# Reading a nanobody interface, one change at a time

The target is a transcriptional regulator of the XRE family from Betaproteobacteria, in a sequence that may be just one of its domains: MKQRDYETLRQHLATNLKKFRREHALSQERLSFEAELDRTYVSQIERSLGNPSLLVIAALATALGKDVCELLSAPPPRQRAK

The binder is a nanobody, numbered straight along its chain, and its starting sequence is: QVQLQESGGGLVQAGESLRLSCAASGGTSSIYAMGWFRQAPGKEREFVASIRVSTGSSYAMDFVKGRFTISRDNSKNTLYLQMNSLKPEDTAVYYCAARVNRRGLFTVETAAYWGQGTQVTVSS

Predicted starting complex, target first:
């Protein structure tokens, strides 16, 4: 397993959060509400802005019914549609 | 267990207003959030709006934002949906729902309790 620096983790979080949010057909604002976060938090995270605390990541995982590890895992390698 | 009873539905003209009520009774101290769902003929039940009981924080879907307002009277354990500027596409059975579990989203699948529904019909 490669070591991931902070910027890579931040990008992986953004990618995973967007994926899981879209799977539930949620707006960024609705997911922020469901996670009991300020309404702009999800937007900032998905743009790889800010420095979300463990508490914020846990709140997002709880709202999505996911484990924190799923939010922080390396996304599958990107592939072109065949 | 929690019992939910909706009222206030009816037939109205486009542009008019209605206020739905949902009285909650039973073990209501376990409720984390309450909300409104609706089901139009031939369609799946869809989330409309919710309110968190402890904080009063609320959310409404974009298709009703600015027209519908969810609120709750803590002293009466009663949930309200003020529906303004009604359109024919708002015609549906409106369901009150409650959830007890904080994990996951407020959906048809996570709602723990349901009312029987109240019909809203908006004619043009």
């Amino acid at each position: 397993m490669k070591q991931r620096d902070y910027e890579t983790l931040r990008q992986h979080l953004a990618t995973n959060l967007k994926k899981f949010r879209r799977e539930h057909a949620l707006s960024q604002e609705r997911l922020s509400f469901e996670a009991e976060l300020d309404r702009t938090y999800v937007s900032q995270i998905e743009r790889s802005l800010g420095n979300p605390s463990l508490l914020v990541i846990a709140a997002l995982a709880t709202a999505l019914g996911k484990d924190v590890c799923e939010l922080l895992s390396a996304p599958p390698p990107r592939q072109r549609a065949k | 267990q929690v019992q939910l009873q909706e009222s206030g539905g009816g037939l109205v003209q486009a542009g008019e207003s209605l206020r739905l009520s949902c009285a909650a009774s039973g073990g209501t101290s376990s409720i984390y959030a309450m909300g409104w769902f609706r089901q139009a003929p031939g369609k799946e039940r869809e989330f409309v709006a919710s309110i968190r009981v402890s904080t009063g924080s609320s959310y409404a879907m974009d298709f009703v934002k600015g027209r519908f307002t969810i609120s709750r009277d803590n002293s009466k354990n009663t949930l309200y949906l003020q529906m303004n500027s009604l359109k024919p596409e708002d015609t549906a059975v409106y369901y009150c729902a409650a959830r007890v579990n904080r994990r996951g989203l407020f959906t048809v699948e996570t709602a723990a309790y349901w009312g029987q529904g109240t019909q809203v019909t908006v004619s043009s």

Every structure and every outcome below is a structure prediction model's opinion of the interface; none of it was measured in a laboratory.

## CDR2 over F33

Does R52W reduce binding to the target? No, the prediction is that it increases it, so W52 is carried forward. Position 52 sits in CDR2. In the starting sequence, R52 uses its side chain to hydrogen-bond to the backbone of the target's F33, and it packs against F33 and E36. W52 keeps all of that and also packs against the target's E34. Nearby, the binder's S50 now packs on F33, while the binder's Y32 loses its hydrogen bond to E36. The broad aromatic ring probably helps by covering more of the target's surface, enough to outweigh the lost bond.

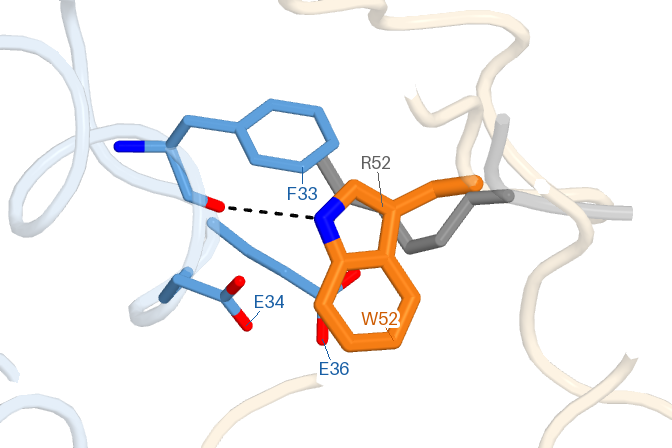
Close-up of R52W, with the old side chain gray, the new one orange, and the target's F33, E34 and E36 blue. Only one of the repeated predictions is pictured each time, with dashes for its possible hydrogen bonds; the text follows the consensus of the predictions, so the two can differ.

How would you describe the impact of Y59R and R102Y, made together, on binding? Strongly negative, most likely, so the parent sequence keeps Y59 and R102. In the parent, Y59 of CDR2 hydrogen-bonds to the target's S27 and packs on E29, R30 and F33, while R102 of CDR3 forms a salt bridge with E36. The model cannot place either new side chain with confidence. Swapping tyrosine for arginine gives up an aromatic ring that touched three target residues, and swapping arginine for tyrosine gives up a charge that faced an acid. Either loss could hurt, and this design alone cannot divide the blame.

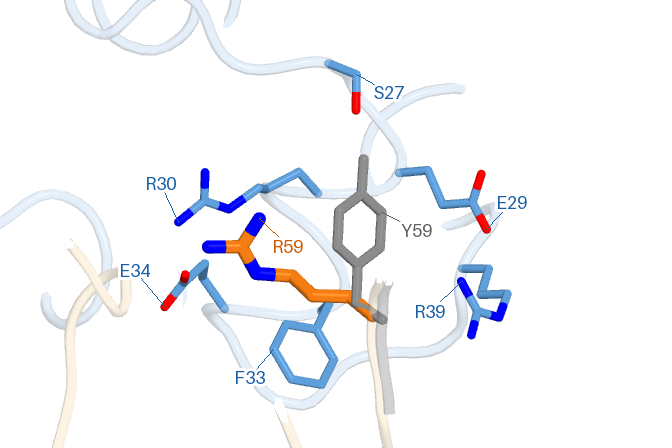
Close-up of Y59R, laid onto the earlier design's pose, with the target's S27, E29, R30, F33, E34 and R39 drawn.

## The CDR3 tip and position 52

I would appreciate it if you could let me know whether the L105P substitution tends to improve or spoil binding to the target. It tends to improve it, according to the model, and P105 joins the parent sequence. L105 lies in CDR3 and packs against the target's H24, L26 and E34. P105 packs against the same three residues, so the contacts do not explain the gain. One possibility is that proline, which is stiffer than leucine, helps hold the loop in a shape that suits binding.

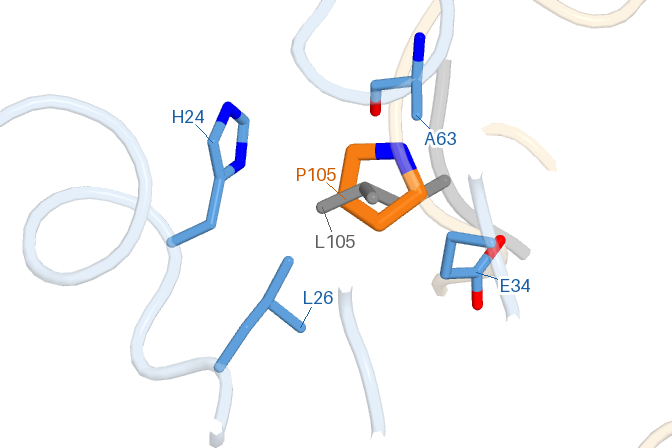
Close-up of L105P, with the target's H24, L26, E34 and A63 drawn in blue.

Is the variant carrying both W52K and S54D worse at binding than the parent sequence? No, it is predicted to be better, and both changes are kept. K52 still packs on the target's F33, E34 and E36, as W52 did. Its side chain now hydrogen-bonds to the backbone of E34 instead of that of F33, and the binder's Y32 regains its hydrogen bond to E36. S54, also in CDR2, only grazed E36, and D54 makes no steady contact. A positive lysine that keeps its packing beside two acids is a plausible source of the gain, but the two changes arrived together, so neither can claim it alone.

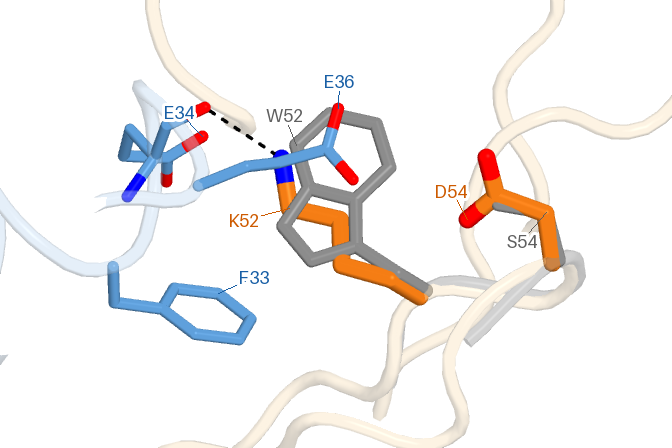
Close-up of W52K and S54D, with the target's F33, E34 and E36 drawn in blue.

Tell me whether R99H together with F106I leaves the binder binding the target better or worse than the parent sequence. Much worse, by prediction, and both changes are dropped. Both positions are in CDR3. R99 forms a salt bridge with the target's E34, and the backbone of F106 hydrogen-bonds to R30 and E34. After the changes, neither new side chain has a trustworthy placement. Histidine carries a positive charge less reliably than arginine, and isoleucine has no aromatic ring, so both losses are suspects. Nothing here separates them.

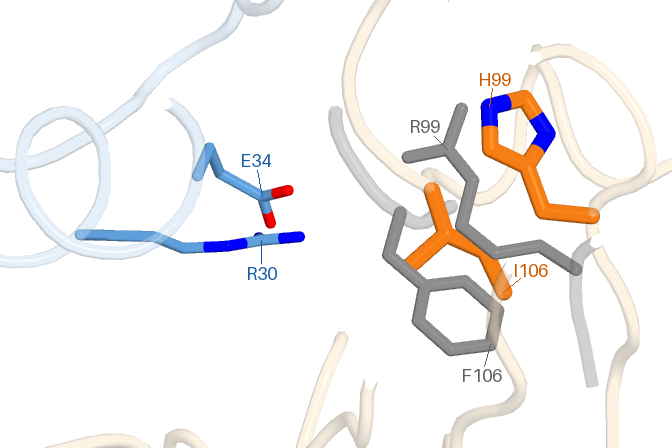
Close-up of F106I and R99H, with the target's R30 and E34 drawn in blue.

My supervisor asked me to check this, so I would be grateful for your help: is the K52R version a better binder than the parent sequence? No, it is predicted to be a poorer one, so K52 stays. R52 forms a salt bridge with the target's E36 and packs on it, which sounds attractive. In exchange, it gives up the packing on F33 and E34 and the hydrogen bond to the backbone of E34, and the binder's S50 no longer packs on F33. The likely lesson is that one salt bridge does not repay several lost contacts. Positive charge alone is not enough at this position.

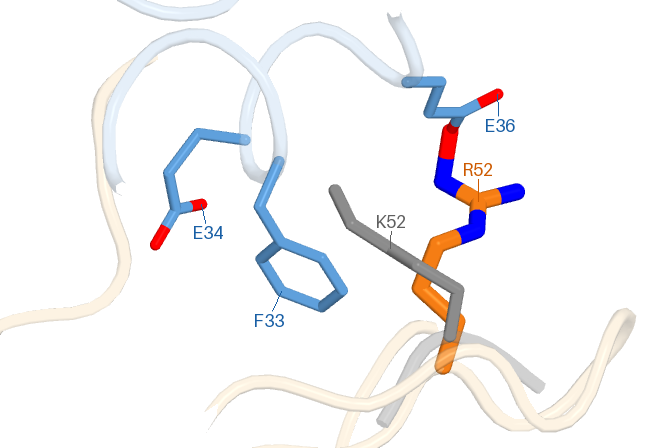
Close-up of K52R, with the target's F33, E34 and E36 drawn in blue.

## Outer positions of the two loops

Does V100T reduce binding to the target? No, binding is predicted to hold, and the parent sequence stays as it is. V100 is in CDR3, yet it makes no steady contact with the target, and neither does T100. Exchanging a nonpolar side chain for a small polar one probably matters little where the target is out of reach.

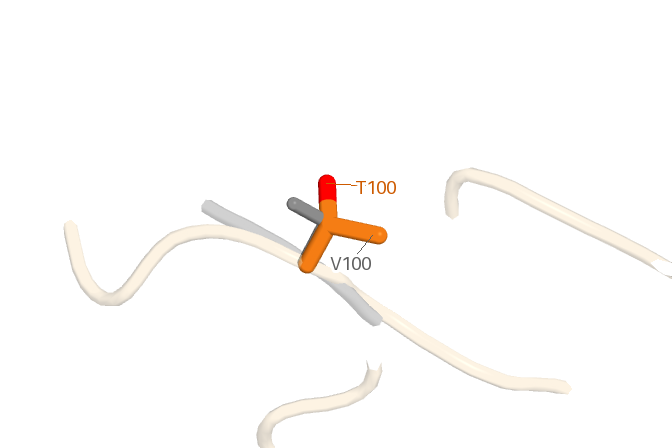
Close-up of V100T, with the old side chain gray and the new one orange, and no target residue close enough to be drawn.

How would you describe the impact of S57A on binding? Negligible, most likely, and S57 remains. This CDR2 residue has only a light contact with the target's F33, and A57 has the same. The serine's hydroxyl group seems to do no important work here, since removing it changes so little.

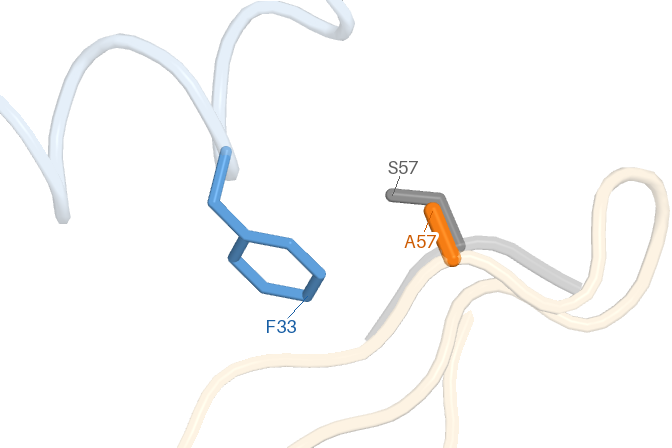
Close-up of S57A, with the target's F33 drawn in blue.

## CDR3 beside R30, E34 and E36

I would appreciate it if you could let me know whether the F106E substitution tends to improve or spoil binding to the target. It is predicted to spoil it badly, so F106 is retained. The backbone hydrogen bonds from position 106 to the target's R30 and E34 survive the change. What differs is the side chain: an aromatic ring gives way to a negative charge close to the negative E34. Repulsion between like charges is a probable part of the problem.

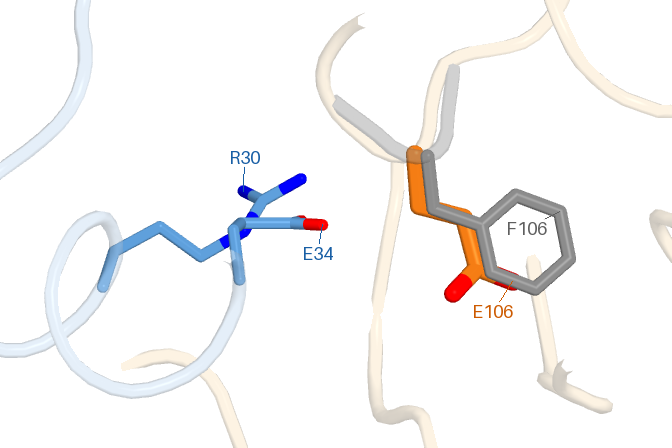
Close-up of F106E, with the target's R30 and E34 drawn in blue.

Is the F106Y variant worse at binding than the parent sequence? Yes, much worse in the model's view, and F106 stays again. This is a far gentler change, since tyrosine is phenylalanine plus a hydroxyl group, and the backbone bonds to R30 and E34 are again intact. Elsewhere, the binder's K52 gains a hydrogen bond to the backbone of F33 and a salt bridge with E36, but stops packing on E34 and E36. The added polar group may be unwelcome, though the contacts do not account for so large a drop.

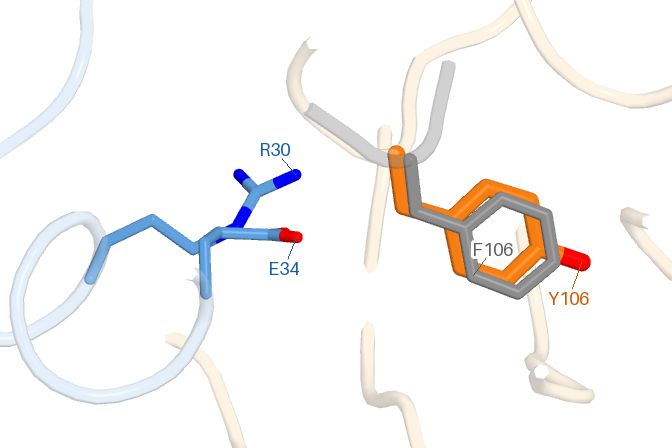
Close-up of F106Y, with the target's R30 and E34 drawn in blue.

Tell me whether R102Y, this time on its own, leaves the binder binding the target better or worse than the parent sequence. Worse, by prediction, so R102 is kept. The salt bridge between R102 and the target's E36 disappears, and Y102 packs on T62 instead. K52 forms its own salt bridge with E36 and bonds to the backbone of F33, but it loses its packing on E34. The new contacts apparently do not make up for the arginine's charge. The drop is smaller than when Y59R came along too, which hints that Y59 also matters, although the parent sequence was different then.

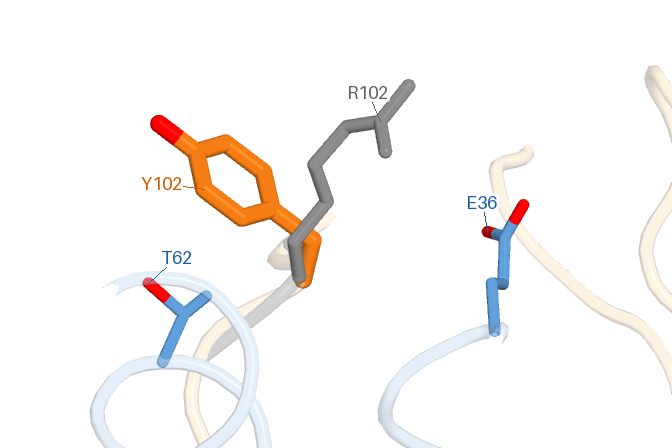
Close-up of R102Y, with the target's E36 and T62 drawn in blue.

## CDR1 and the CDR2 surface

My supervisor asked me to check this too, so I would be grateful for your help: is the Y32G version a better binder than the parent sequence? No, it is expected to be a poorer one, and Y32 remains. Y32 is in CDR1, where it hydrogen-bonds to the target's E36 and packs against it. Glycine has no side chain to do either, and G32 makes no steady contact. K52 picks up a salt bridge with E36, but that does not appear to cover the loss of the tyrosine.

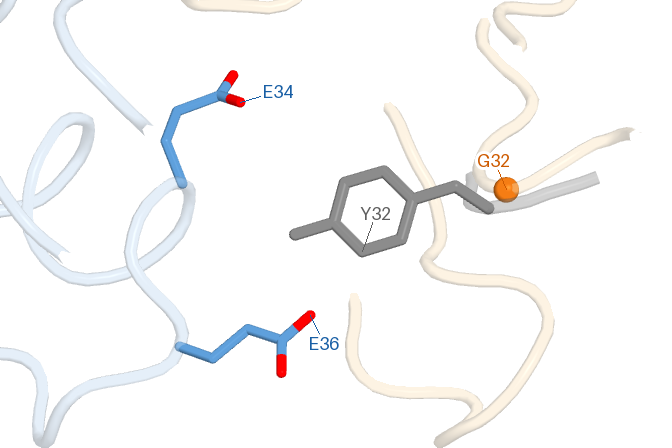
Close-up of Y32G, with the target's E34 and E36 drawn in blue.

Does V53W reduce binding to the target? No, the model sees binding holding steady, and V53 is left in place. V53 belongs to CDR2 but has no steady contact with the target, and the much larger W53 finds none either. Extra aromatic surface probably helps only where it can reach something.

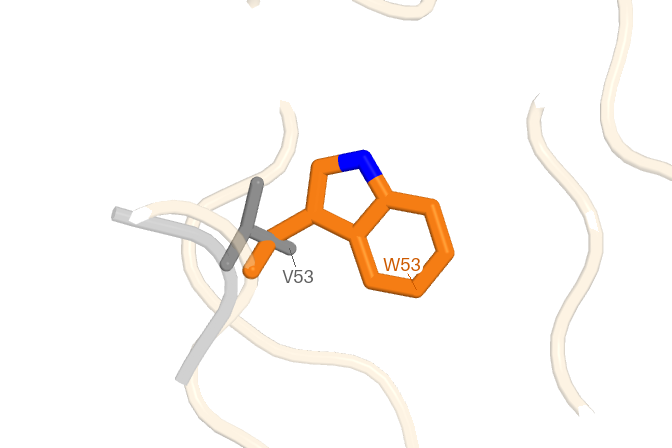
Close-up of V53W, with the old side chain gray and the new one orange, and no target residue close enough to be drawn.

How would you describe the impact of S57N on binding? Negligible, most likely, so S57 stays. Asparagine is larger than serine and also polar, yet N57 keeps the same slight contact with the target's F33. A modest increase in size seems to be neither rewarded nor punished here.

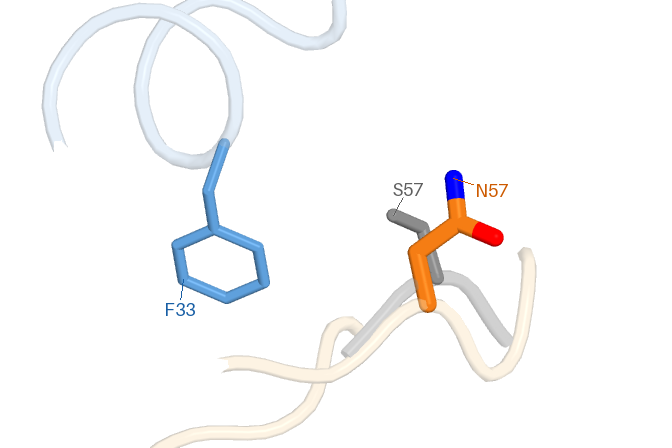
Close-up of S57N, with the target's F33 drawn in blue.

I would appreciate it if you could let me know whether the S50V substitution tends to improve or spoil binding to the target. It is predicted to spoil it severely, and S50 is kept. Both S50 and V50 pack on the target's F33, so the direct contact looks unchanged. Next door, K52 gains a hydrogen bond to the backbone of F33 and a salt bridge with E36, while losing its packing on E34. Valine is bulkier than serine and may crowd a tight spot, but the contacts alone do not explain so large a fall.

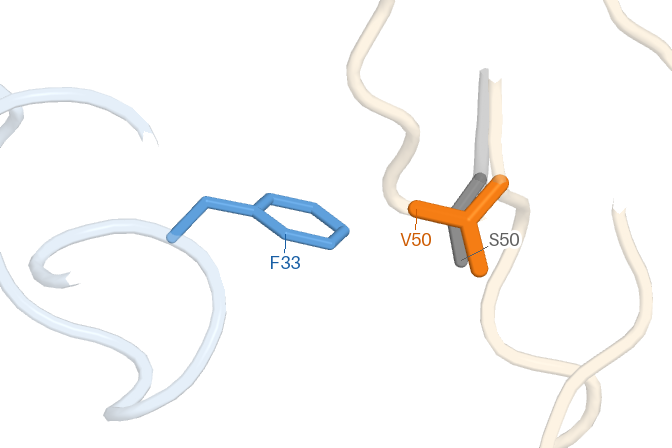
Close-up of S50V, with the target's F33 drawn in blue.

Is the S57D variant worse at binding than the parent sequence? No, the two are predicted to be comparable, and the parent sequence is unchanged. D57 packs more firmly on the target's F33 than S57 did. K52 gains a hydrogen bond to the backbone of F33 and a salt bridge with E36, but R102 loses its own salt bridge with E36. These gains and losses may roughly cancel.

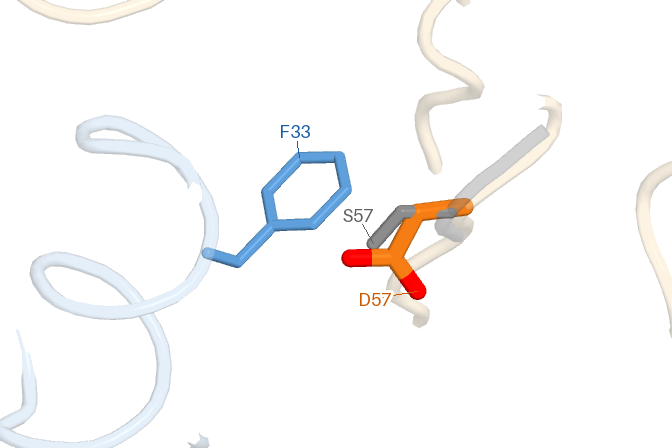
Close-up of S57D, with the target's F33 drawn in blue.

## Positions 106 and 57 against the helix

Tell me whether F106I alone leaves the binder binding the target better or worse than the parent sequence. Much worse, by prediction, so F106 stays. The phenylalanine's backbone hydrogen bonds to the target's R30 and E34 are no longer seen with confidence, because the model has no clear placement for I106. Isoleucine is greasy but not aromatic, so a nonpolar side chain is apparently not sufficient. This change is damaging without R99H, which means the earlier pair's failure need not involve R99H at all.

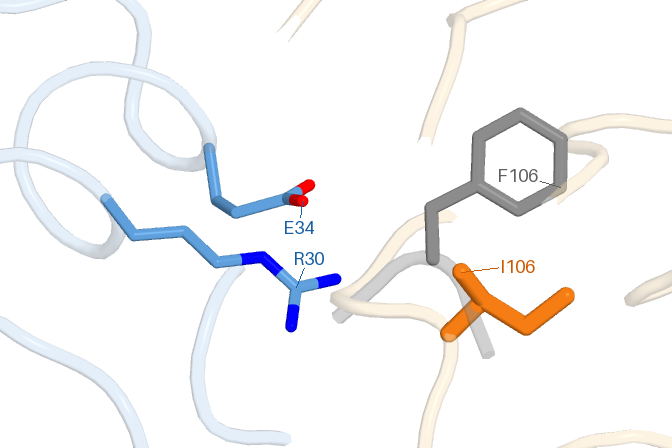
Close-up of F106I, with the target's R30 and E34 drawn in blue.

My supervisor has one more for me to check, and I would be grateful for your help: is the S57K version a better binder than the parent sequence? No, they are predicted to be on par, and S57 is kept. K57 has the same faint contact with the target's F33 as serine, despite its length and positive charge. That charge seems to find no useful partner from here.

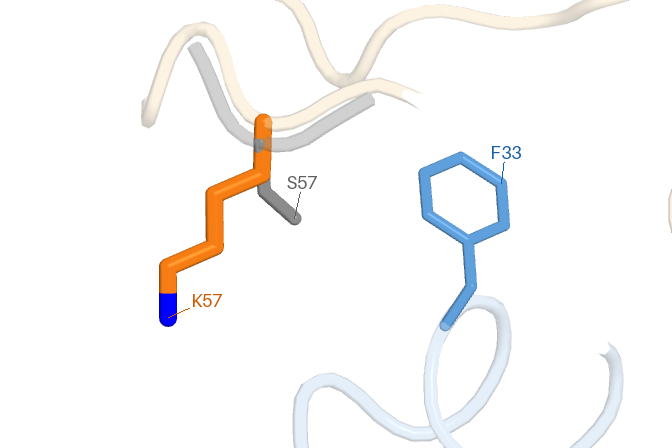
Close-up of S57K, with the target's F33 drawn in blue.

The best design overall therefore carries R52K, S54D and L105P relative to the start, and it is predicted to bind far better than the starting sequence: QVQLQESGGGLVQAGESLRLSCAASGGTSSIYAMGWFRQAPGKEREFVASIKVDTGSSYAMDFVKGRFTISRDNSKNTLYLQMNSLKPEDTAVYYCAARVNRRGPFTVETAAYWGQGTQVTVSS

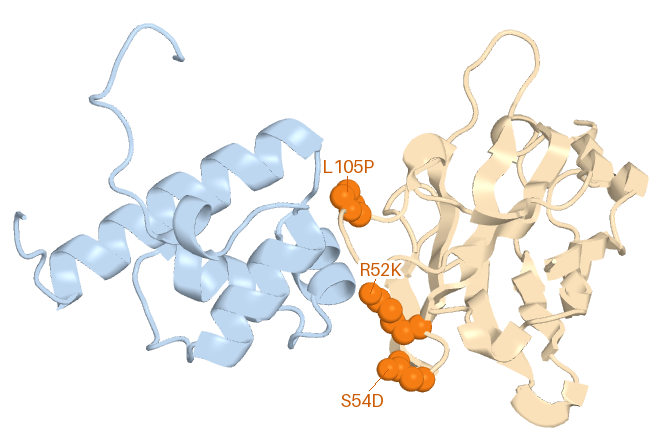
The whole final complex, with the target pale blue, the binder pale orange, and the side chains that differ from the start shown as orange spheres.

## What this target wants from a binder

The predictions favor a binder that covers F33 while answering the acids E34 and E36. At position 52, they favor a side chain that packs on F33, E34 and E36 together. Tryptophan and lysine both do so, and lysine scores over arginine in an otherwise identical binder. Its advantage over tryptophan is less certain, because S54D came with it.

Around that center, the predictions favor a tyrosine at 32 to meet E36, an arginine at 102 to pair with E36, and a small serine at 50 against F33. Y59 probably deserves keeping for its broad contact with S27, E29, R30 and F33, and R99 for its salt bridge with E34, but neither was changed alone.

In CDR3, phenylalanine at 106 is the firmest preference: glutamate, tyrosine and isoleucine are all predicted to be much worse, so neither an aromatic ring nor a nonpolar side chain is enough by itself. Proline is favored over leucine at 105, for reasons the contacts do not show.

Positions 53, 57 and 100 look permissive for the changes tried, so they offer little leverage. The things to avoid are negative charge near E34, extra bulk at 50, and trading broad packing at 52 for a single salt bridge.